Fitting a helical minibinder to a YdhG-like domain

A binding site that mixes greasy and charged groups poses a chemical problem: a partner has to cover the nonpolar surface without stranding the charges around it. The YdhG-like domain-containing protein from Bacteroidota offers such a site, a set of strands and loops where tryptophan, leucine and alanine lie among arginine, aspartate and asparagine. The binder is a helical miniprotein of 83 residues. All structures and binding outcomes described here come from computation, and none has been measured.

The target sequence is: MAKNVSVDLFFERLDHPLKREMLALRELLHKTDNRLKETIRWGAPTFEVDGRIAALDLRSDQSVKLTFLTGAPSRAGKVLQRTENGNTAFLVSSIEELRSKEESLLHLVQEWVH

The starting binder is: SEGERFVRGLDELEEIFADAPAAEQQEFYGLVHPIIDLMSAGQLERAVDAVREARRRGGARAAVEALERHVRRARREAERRRQ

In silico complex, binder last:
């Protein structure tokens, strides 16, 4: 049941302070690669292609945090941060910041899925 | 990869809890996310420690036991591949 919940419905019901920023990131990711699939896994929005998985961290309330769970890009740059647990994540705290990082994110996703 | 295999195995566990009451599902999700972080970062021993800590705190017994089995299985598989 929860595994097949519509991603649109999930966001419609979501009560999160960064919901607008998450929706903006979602829209941008959808444009990066037409094979990138959205789903809800373990109660969280995930983005997947060819076994590569990245997930939104709903526990994060200061920034939108997209954690690369498999096949994380090895390139460390200003758009990626290493988390406390050693993961690699993309973080933005505003729509303006997301727009400024749009080109870097598209490039990063392309490298992640290839 | 070990992280990829662990994540795929979680689909099976999530299916077990799919028909559980919403409170039990939320307990499962709250326990699983820190473990996913650790396992996906290759921190197998820290993941084992985290599930042991969850067991010591009590609560969500079925979820904790299922998750512990999955984490320990992933660790055994990782050790076997190194040997």
């Amino acid at each position: 049941m929860a595994k097949n919940v519509s991603v649109d419905l999930f966001f419609e019901r979501l009560d999160h302070p960064l919901k607008r920023e998450m929706l903006a990131l979602r829209e941008l990711l959808h444009k990066t690669d037409n094979r990138l699939k959205e789903t809800i896994r373990w109660g969280a929005p995930t983005f997947e292609v060819d076994g590569r998985i990245a997930a939104l961290d709903l526990r994060s309330d200061q920034s939108v945090k997209l954690t690369f769970l498999t096949g994380a890009p090895s390139r460390a740059g200003k758009v990626l941060q290493r988390t406390e647990n050693g993961n690699t994540a993309f973080l933005v705290s505003s729509i303006e910041e997301l727009r400024s990082k749009e080109e870097s994110l598209l490039h990063l996703v392309q490298e992640w899925v290839h | 990869s070990e992280g990829e295999r662990f994540v795929r195995g979680l689909d099976e566990l999530e299916e077990i809890f799919a028909d559980a009451p919403a409170a039990e599902q939320q307990e499962f999700y709250g326990l699983v996310h820190p473990i996913i972080d650790l396992m996906s970062a290759g921190q197998l021993e820290r993941a084992v420690d985290a599930v042991r800590e969850a067991r010591r705190r009590g609560g969500a017994r079925a979820a904790v036991e299922a998750l512990e089995r999955h984490v320990r299985r992933a660790r055994r598989e990782a050790e076997r591949r190194r040997q």

In the starting model, the binder's Val7, Leu10 and Glu14 on helix 1, and Tyr29, His33 and Ile36 on helix 2, gather around the target's Trp42. The binder's Asp11 and Asp37 form salt bridges with the target's Arg41 and Arg59, respectively, while its Ser40 and Arg46 hydrogen-bond to the target's Asn87 and Asn85. Each step makes a swap in the current lead, the best design so far, and is judged against it.

The first step is Pro34Leu, and predicted binding is greatly reduced. The original proline, in helix 2, only grazes the target's Arg59. With leucine there, the model cannot place the binder with confidence, so there are no new contacts to interpret. Proline restricts the backbone and disrupts helical hydrogen bonding, and its contribution here may be to the shape of the helix. The starting design remains the current lead.

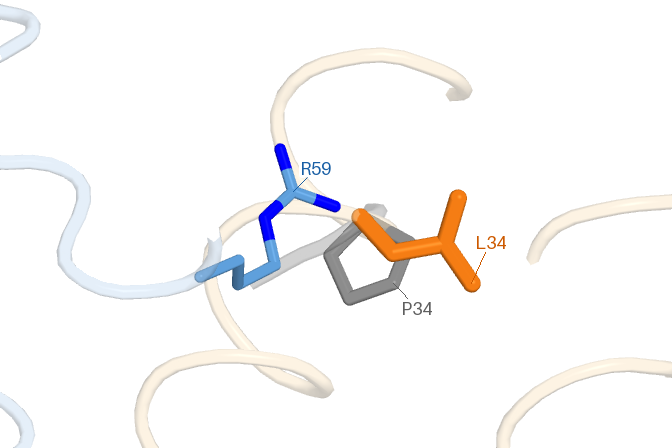
Pro34Leu is shown beside the target's Arg59, with the old side chain gray, the new one orange and target residues blue, as in all the close-ups. These views use one predicted model apiece and draw its polar contacts as dashes; only those that persist from model to model count as bonds in the text.

With Ser40Trp, the modelled interface deteriorates sharply. Serine, in the loop after helix 2, rests against the target's Leu69 and hydrogen-bonds to its Asn87. The tryptophan variant yields no reliable binding arrangement. A large indole may be hard to accommodate where a small polar group sat, and the swap is discarded.

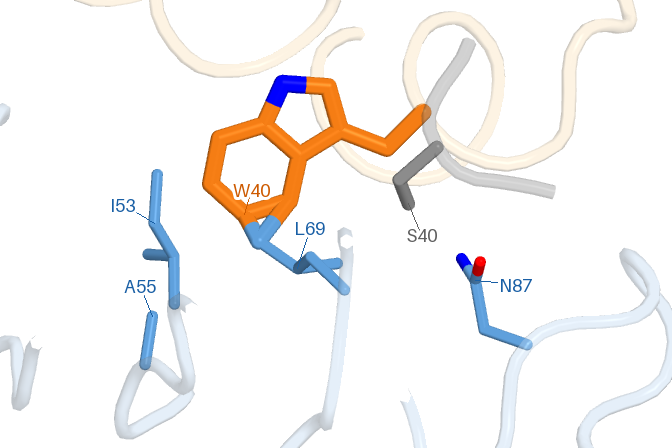
Ser40Trp is shown with the target's Ile53, Ala55, Leu69 and Asn87.

Next comes His33Phe, which improves predicted binding. Histidine at this helix 2 position lies against the target's Trp42 and hydrogen-bonds to its backbone. Phenylalanine gives up that bond but keeps the contact, and also reaches the target's Ala55 and Asp57. Nearby, the binder's Tyr29 gains contact with the target's Ala44 and a hydrogen bond to Asp57, and the binder's Asp37 gains one to Asn85. The binder's Glu14 and Ile36 lose contact with Trp42 and Leu69, respectively. A nonpolar ring probably covers this stretch of strand better than the more polar imidazole does. The design with Phe33 becomes the current lead.

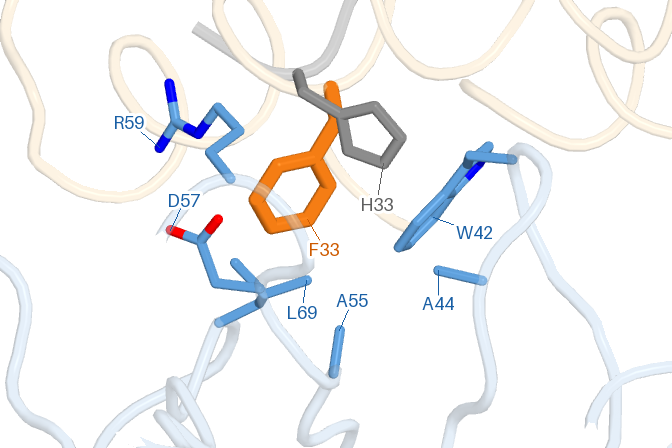
His33Phe is shown among the target's Trp42, Ala44, Ala55, Asp57, Arg59 and Leu69.

Gln26Glu, also in helix 2, is computed to be unfavorable. Neither the glutamine nor the glutamate makes lasting contact with the target, although the binder's Phe33 trades the target's Trp42 for Ala44. The added negative charge may act indirectly, but the contacts do not establish a cause. Gln26 stays.

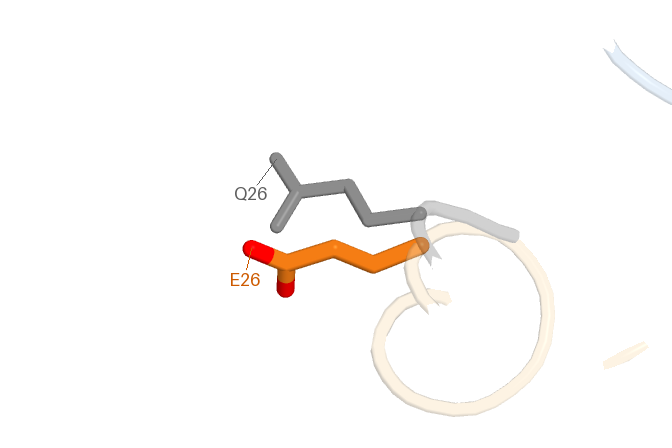
Gln26Glu is shown alone, with no target residue near enough to draw.

Pro34Leu is then tried in the Phe33 background, where the modelled interface deteriorates severely. Proline in the current lead sits against the target's Arg59, whereas leucine hardly reaches it. The binder's Phe33 and Ile36 both leave the target's Trp42, and its Phe17 leaves Gly43. New contacts, including the binder's Val32 with Trp42 and Phe33 with Leu56, do not compensate. This rearrangement suggests that proline helps present its neighbors to the target, and it is retained.

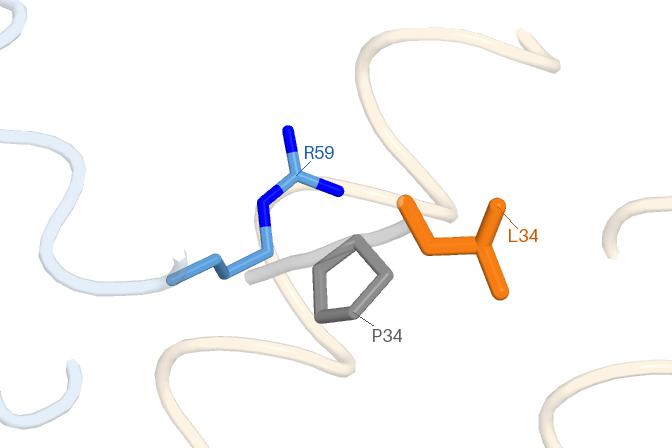
Pro34Leu in the Phe33 background is shown next to the target's Arg59.

Predicted binding falls steeply with Val32Arg. The valine, in helix 2, only brushes the target's Trp42, and the arginine variant cannot be positioned reliably on the target. One plausible reading is that a long, charged side chain disturbs the nonpolar cluster around the indole, or the binder's own packing. The current lead keeps its valine.

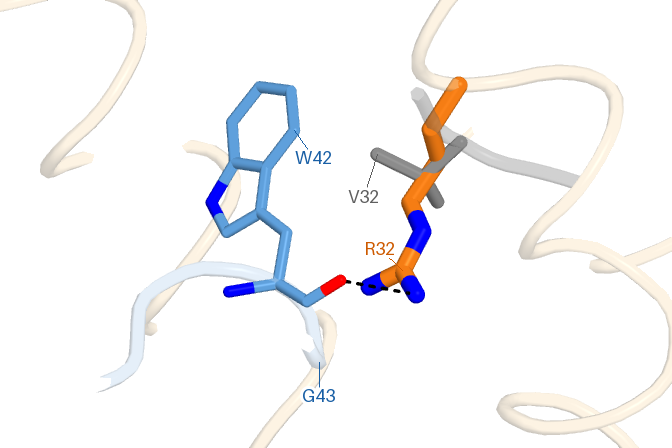
Val32Arg is shown near the target's Trp42 and Gly43.

The following step, Ala22Glu, reduces predicted binding. This helix 2 position has no persistent contact with the target in either form. The differences appear on the binder's helix 1, where Glu4 and Val7 lose the target's Thr70 and Trp42, respectively, while Phe6 meets Leu69, the Leu10 backbone hydrogen-bonds to Trp42 and Asp11 pairs with Arg41. Why a swap at position 22 should produce this exchange is unclear, and it is not kept.

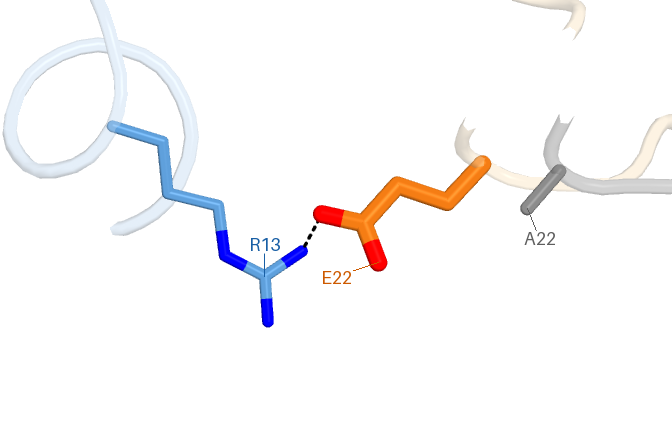
Ala22Glu is shown with the target's Arg13.

Glu14Arg reverses a charge on helix 1 and is computed to be strongly unfavorable. The glutamate lies along the target's Arg41. Arginine occupies similar ground but brings positive charge close to positive charge, so repulsion is a likely cause. Farther away, the binder's Phe33 loses the target's Trp42, and its Gln43 loses a hydrogen bond to the backbone of Asn85. Glu14 is retained.

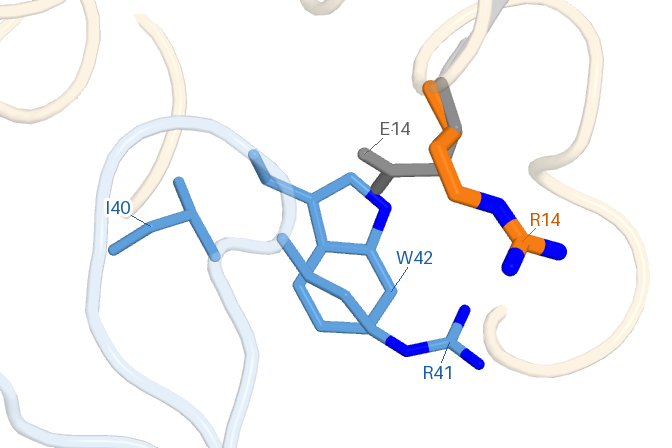
Glu14Arg is shown beside the target's Ile40, Arg41 and Trp42.

When Arg46His is made in helix 3, the modelled interface deteriorates. Arginine hydrogen-bonds to the target's Asn85, while histidine makes no stable contact, presumably because it is too short. The binder's Ala41 comes to touch Asn85, but this does not make up the difference, and the swap is dropped.

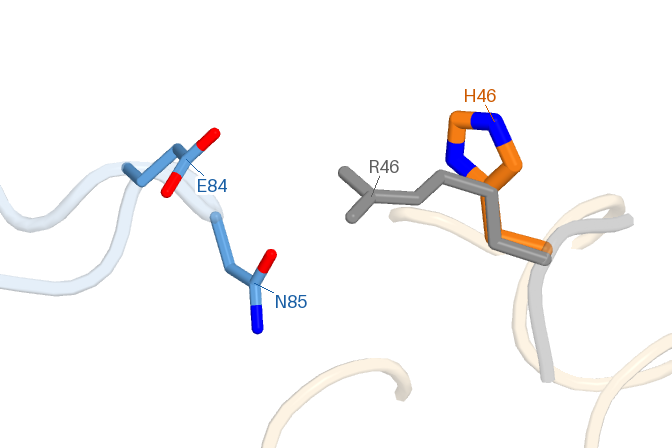
Arg46His is shown with the target's Glu84 and Asn85.

Phe33Gly removes the ring from helix 2, and predicted binding is reduced. Contacts with the target's Trp42, Ala55 and Asp57 give way to a faint touch on Arg59. The binder's Tyr29 moves against Trp42 but loses a hydrogen bond to the backbone of the target's Leu58, and the binder's Val7 leaves Trp42. The result supports the idea that the ring supplies useful surface coverage, though glycine may also loosen the helix. Phe33 stays.

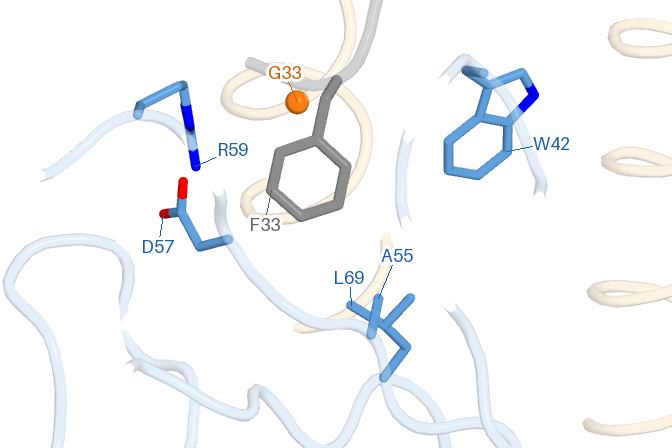
Phe33Gly is shown against the target's Trp42, Ala55, Asp57, Arg59 and Leu69.

At the same position, Phe33Pro is computed to be unfavorable. Proline only skims the target's Trp42 and Arg59, leaving Ala55 and Asp57 behind. The binder settles differently, with its Phe6 now against the target's Ile53 and Thr70, and its Val7 against Gly51 instead of Trp42. Proline's small ring apparently cannot stand in for an aromatic one, and consecutive prolines may distort the helix. The current lead is unchanged.

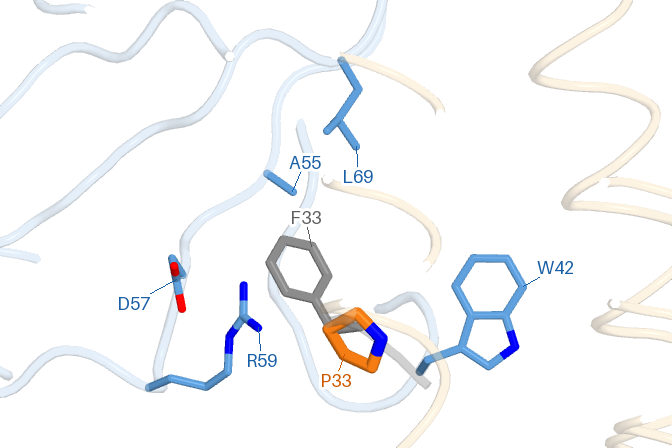
Phe33Pro is shown against the target's Trp42, Ala55, Asp57, Arg59 and Leu69.

The swap Pro34Glu brings a large drop in predicted binding. An acid might be expected to pair with the target's Arg59, but glutamate makes less contact with it than proline does and forms no salt bridge. As with leucine, the binder's Phe33 leaves the target's Trp42 as Val32 moves onto it, and the binder's Phe28 also loses that contact. Similar results from a greasy and a charged replacement point to the loss of proline itself as the likely cause. The swap is set aside.

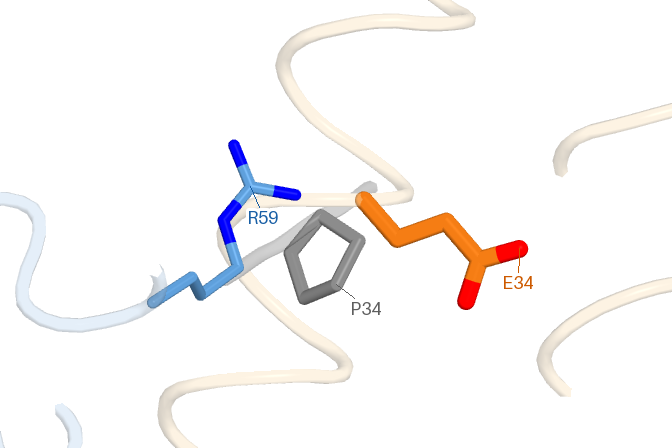
Pro34Glu is shown next to the target's Arg59.

Ser40Trp returns, now alongside Phe33, and the modelled interface deteriorates. This time the indole can be placed, lying across the target's Leu69, Asn85, Gly86 and Asn87. However, serine's hydrogen bond to Asn87 is gone, as is one from the backbone of the binder's Asp37 to the same residue, and the binder's Phe33 loses the target's Asp57. The wider contact seems not to repay the polar bonds it displaces, so serine stays.

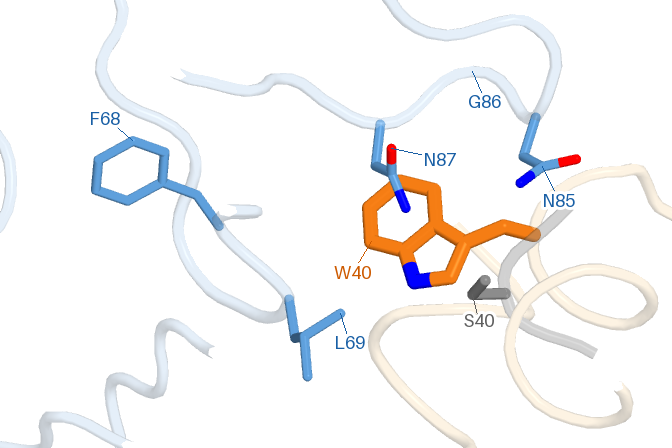
Ser40Trp is shown with the target's Phe68, Leu69, Asn85, Gly86 and Asn87, the old binder being superimposed on the new pose.

On helix 1, Asp11Trp reduces predicted binding. Aspartate has only slight contact with the target's Arg41 in the current lead, and tryptophan lies against it more fully. Yet the binder's Tyr29 loses its hydrogen bond to the target's Asp57, its Phe17 leaves Gly43, and its Phe33 moves from Trp42 to Ala44. The bulky ring may nudge helix 2 out of position, and it also rules out a salt bridge with Arg41. Asp11 is kept.

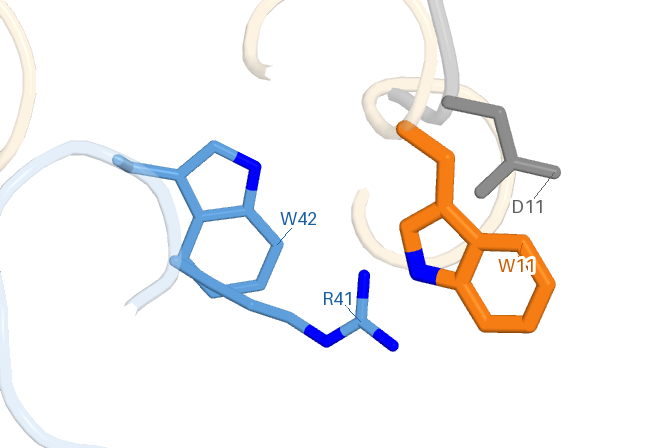
Asp11Trp is shown beside the target's Arg41 and Trp42.

With Gly42Asp, in the binder's helix 3, the modelled interface improves greatly. Neither glycine nor aspartate holds a contact with the target, but the binder adopts a different position. Its Asp11 gains a salt bridge to the target's Arg41 and a hydrogen bond to Trp42, and its Glu14 moves from Arg41 to Trp42. The binder's Glu4 and Phe17 lose the target's Thr70 and Gly43, respectively. The salt bridge is unlikely to be the whole explanation, since it also appears in several poorer variants. Aspartate may restrict a flexible junction between helices or alter the local electrostatics, but the contacts cannot settle this. The design becomes the current lead.

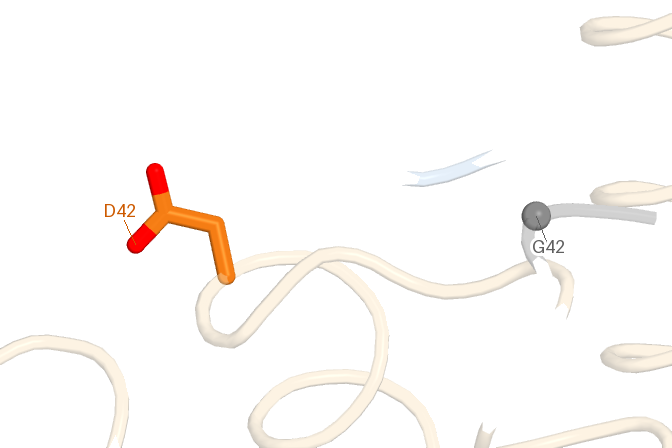
Gly42Asp is shown with the old binder superimposed on the new pose and no target residue near enough to draw.

Phe33Arg, made in this Asp42 background, is computed to be unfavorable. Phenylalanine now spans the target's Ala44, Ala55, Leu56, Asp57 and Arg59. Arginine keeps contact with Asp57 and Arg59 and forms a salt bridge with the former, but it abandons the nonpolar residues and approaches the target's positively charged Lys65. The binder's Asp37 also loses its salt bridge with Arg59. The new ion pair evidently comes at too high a price, and phenylalanine is retained.

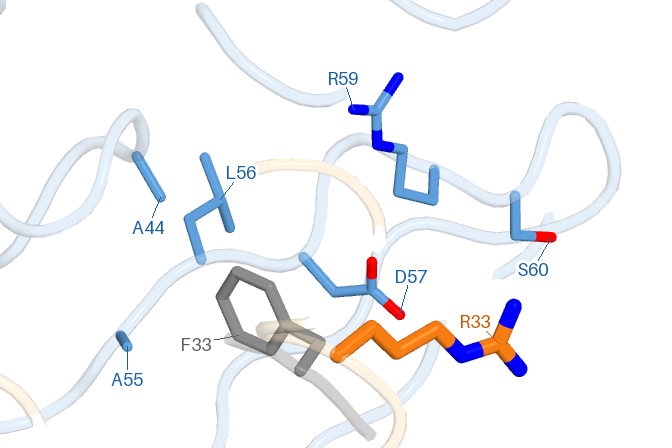
Phe33Arg is shown among the target's Ala44, Ala55, Leu56, Asp57, Arg59 and Ser60.

The best design overall is His33Phe/Gly42Asp, with a confidently modelled interface and predicted binding much improved over the start.

Its sequence is: SEGERFVRGLDELEEIFADAPAAEQQEFYGLVFPIIDLMSADQLERAVDAVREARRRGGARAAVEALERHVRRARREAERRRQ

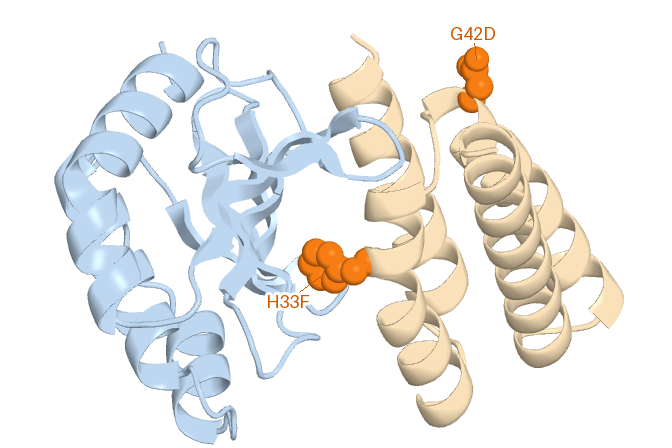
The final complex is shown with the target pale blue, the binder pale orange and the side chains that differ from the start as orange spheres.

For this target, the predictions favor nonpolar cover for Trp42 and the adjoining strands. The binder's Val7, Leu10, Tyr29 and Val32 surround that tryptophan, its Ile36 covers the target's Thr67 and Leu69, and its Phe33 lies over Ala44, Ala55 and Leu56. At position 33, a nonpolar aromatic ring is preferred to histidine, glycine, proline or arginine.

Around this center, the models favor acids facing the target's basic residues. The binder's Asp11 pairs with Arg41, its Glu14 hydrogen-bonds to the Trp42 backbone, and its Asp37 pairs with Arg59 and Lys65 despite the nearby Asp57. The binder's backbone at positions 36, 37 and 39 hydrogen-bonds to the target's Glu84, Asn85 and Asn87 segment, and the binder's Arg82 adds a salt bridge to Glu84. Pro34 and Asp42 are also favored, probably for indirect reasons, and Arg46 is preferred to histidine. The predictions argue against arginine at binder positions 14 and 32, tryptophan at 11 and 40, and glutamate at 22 and 26.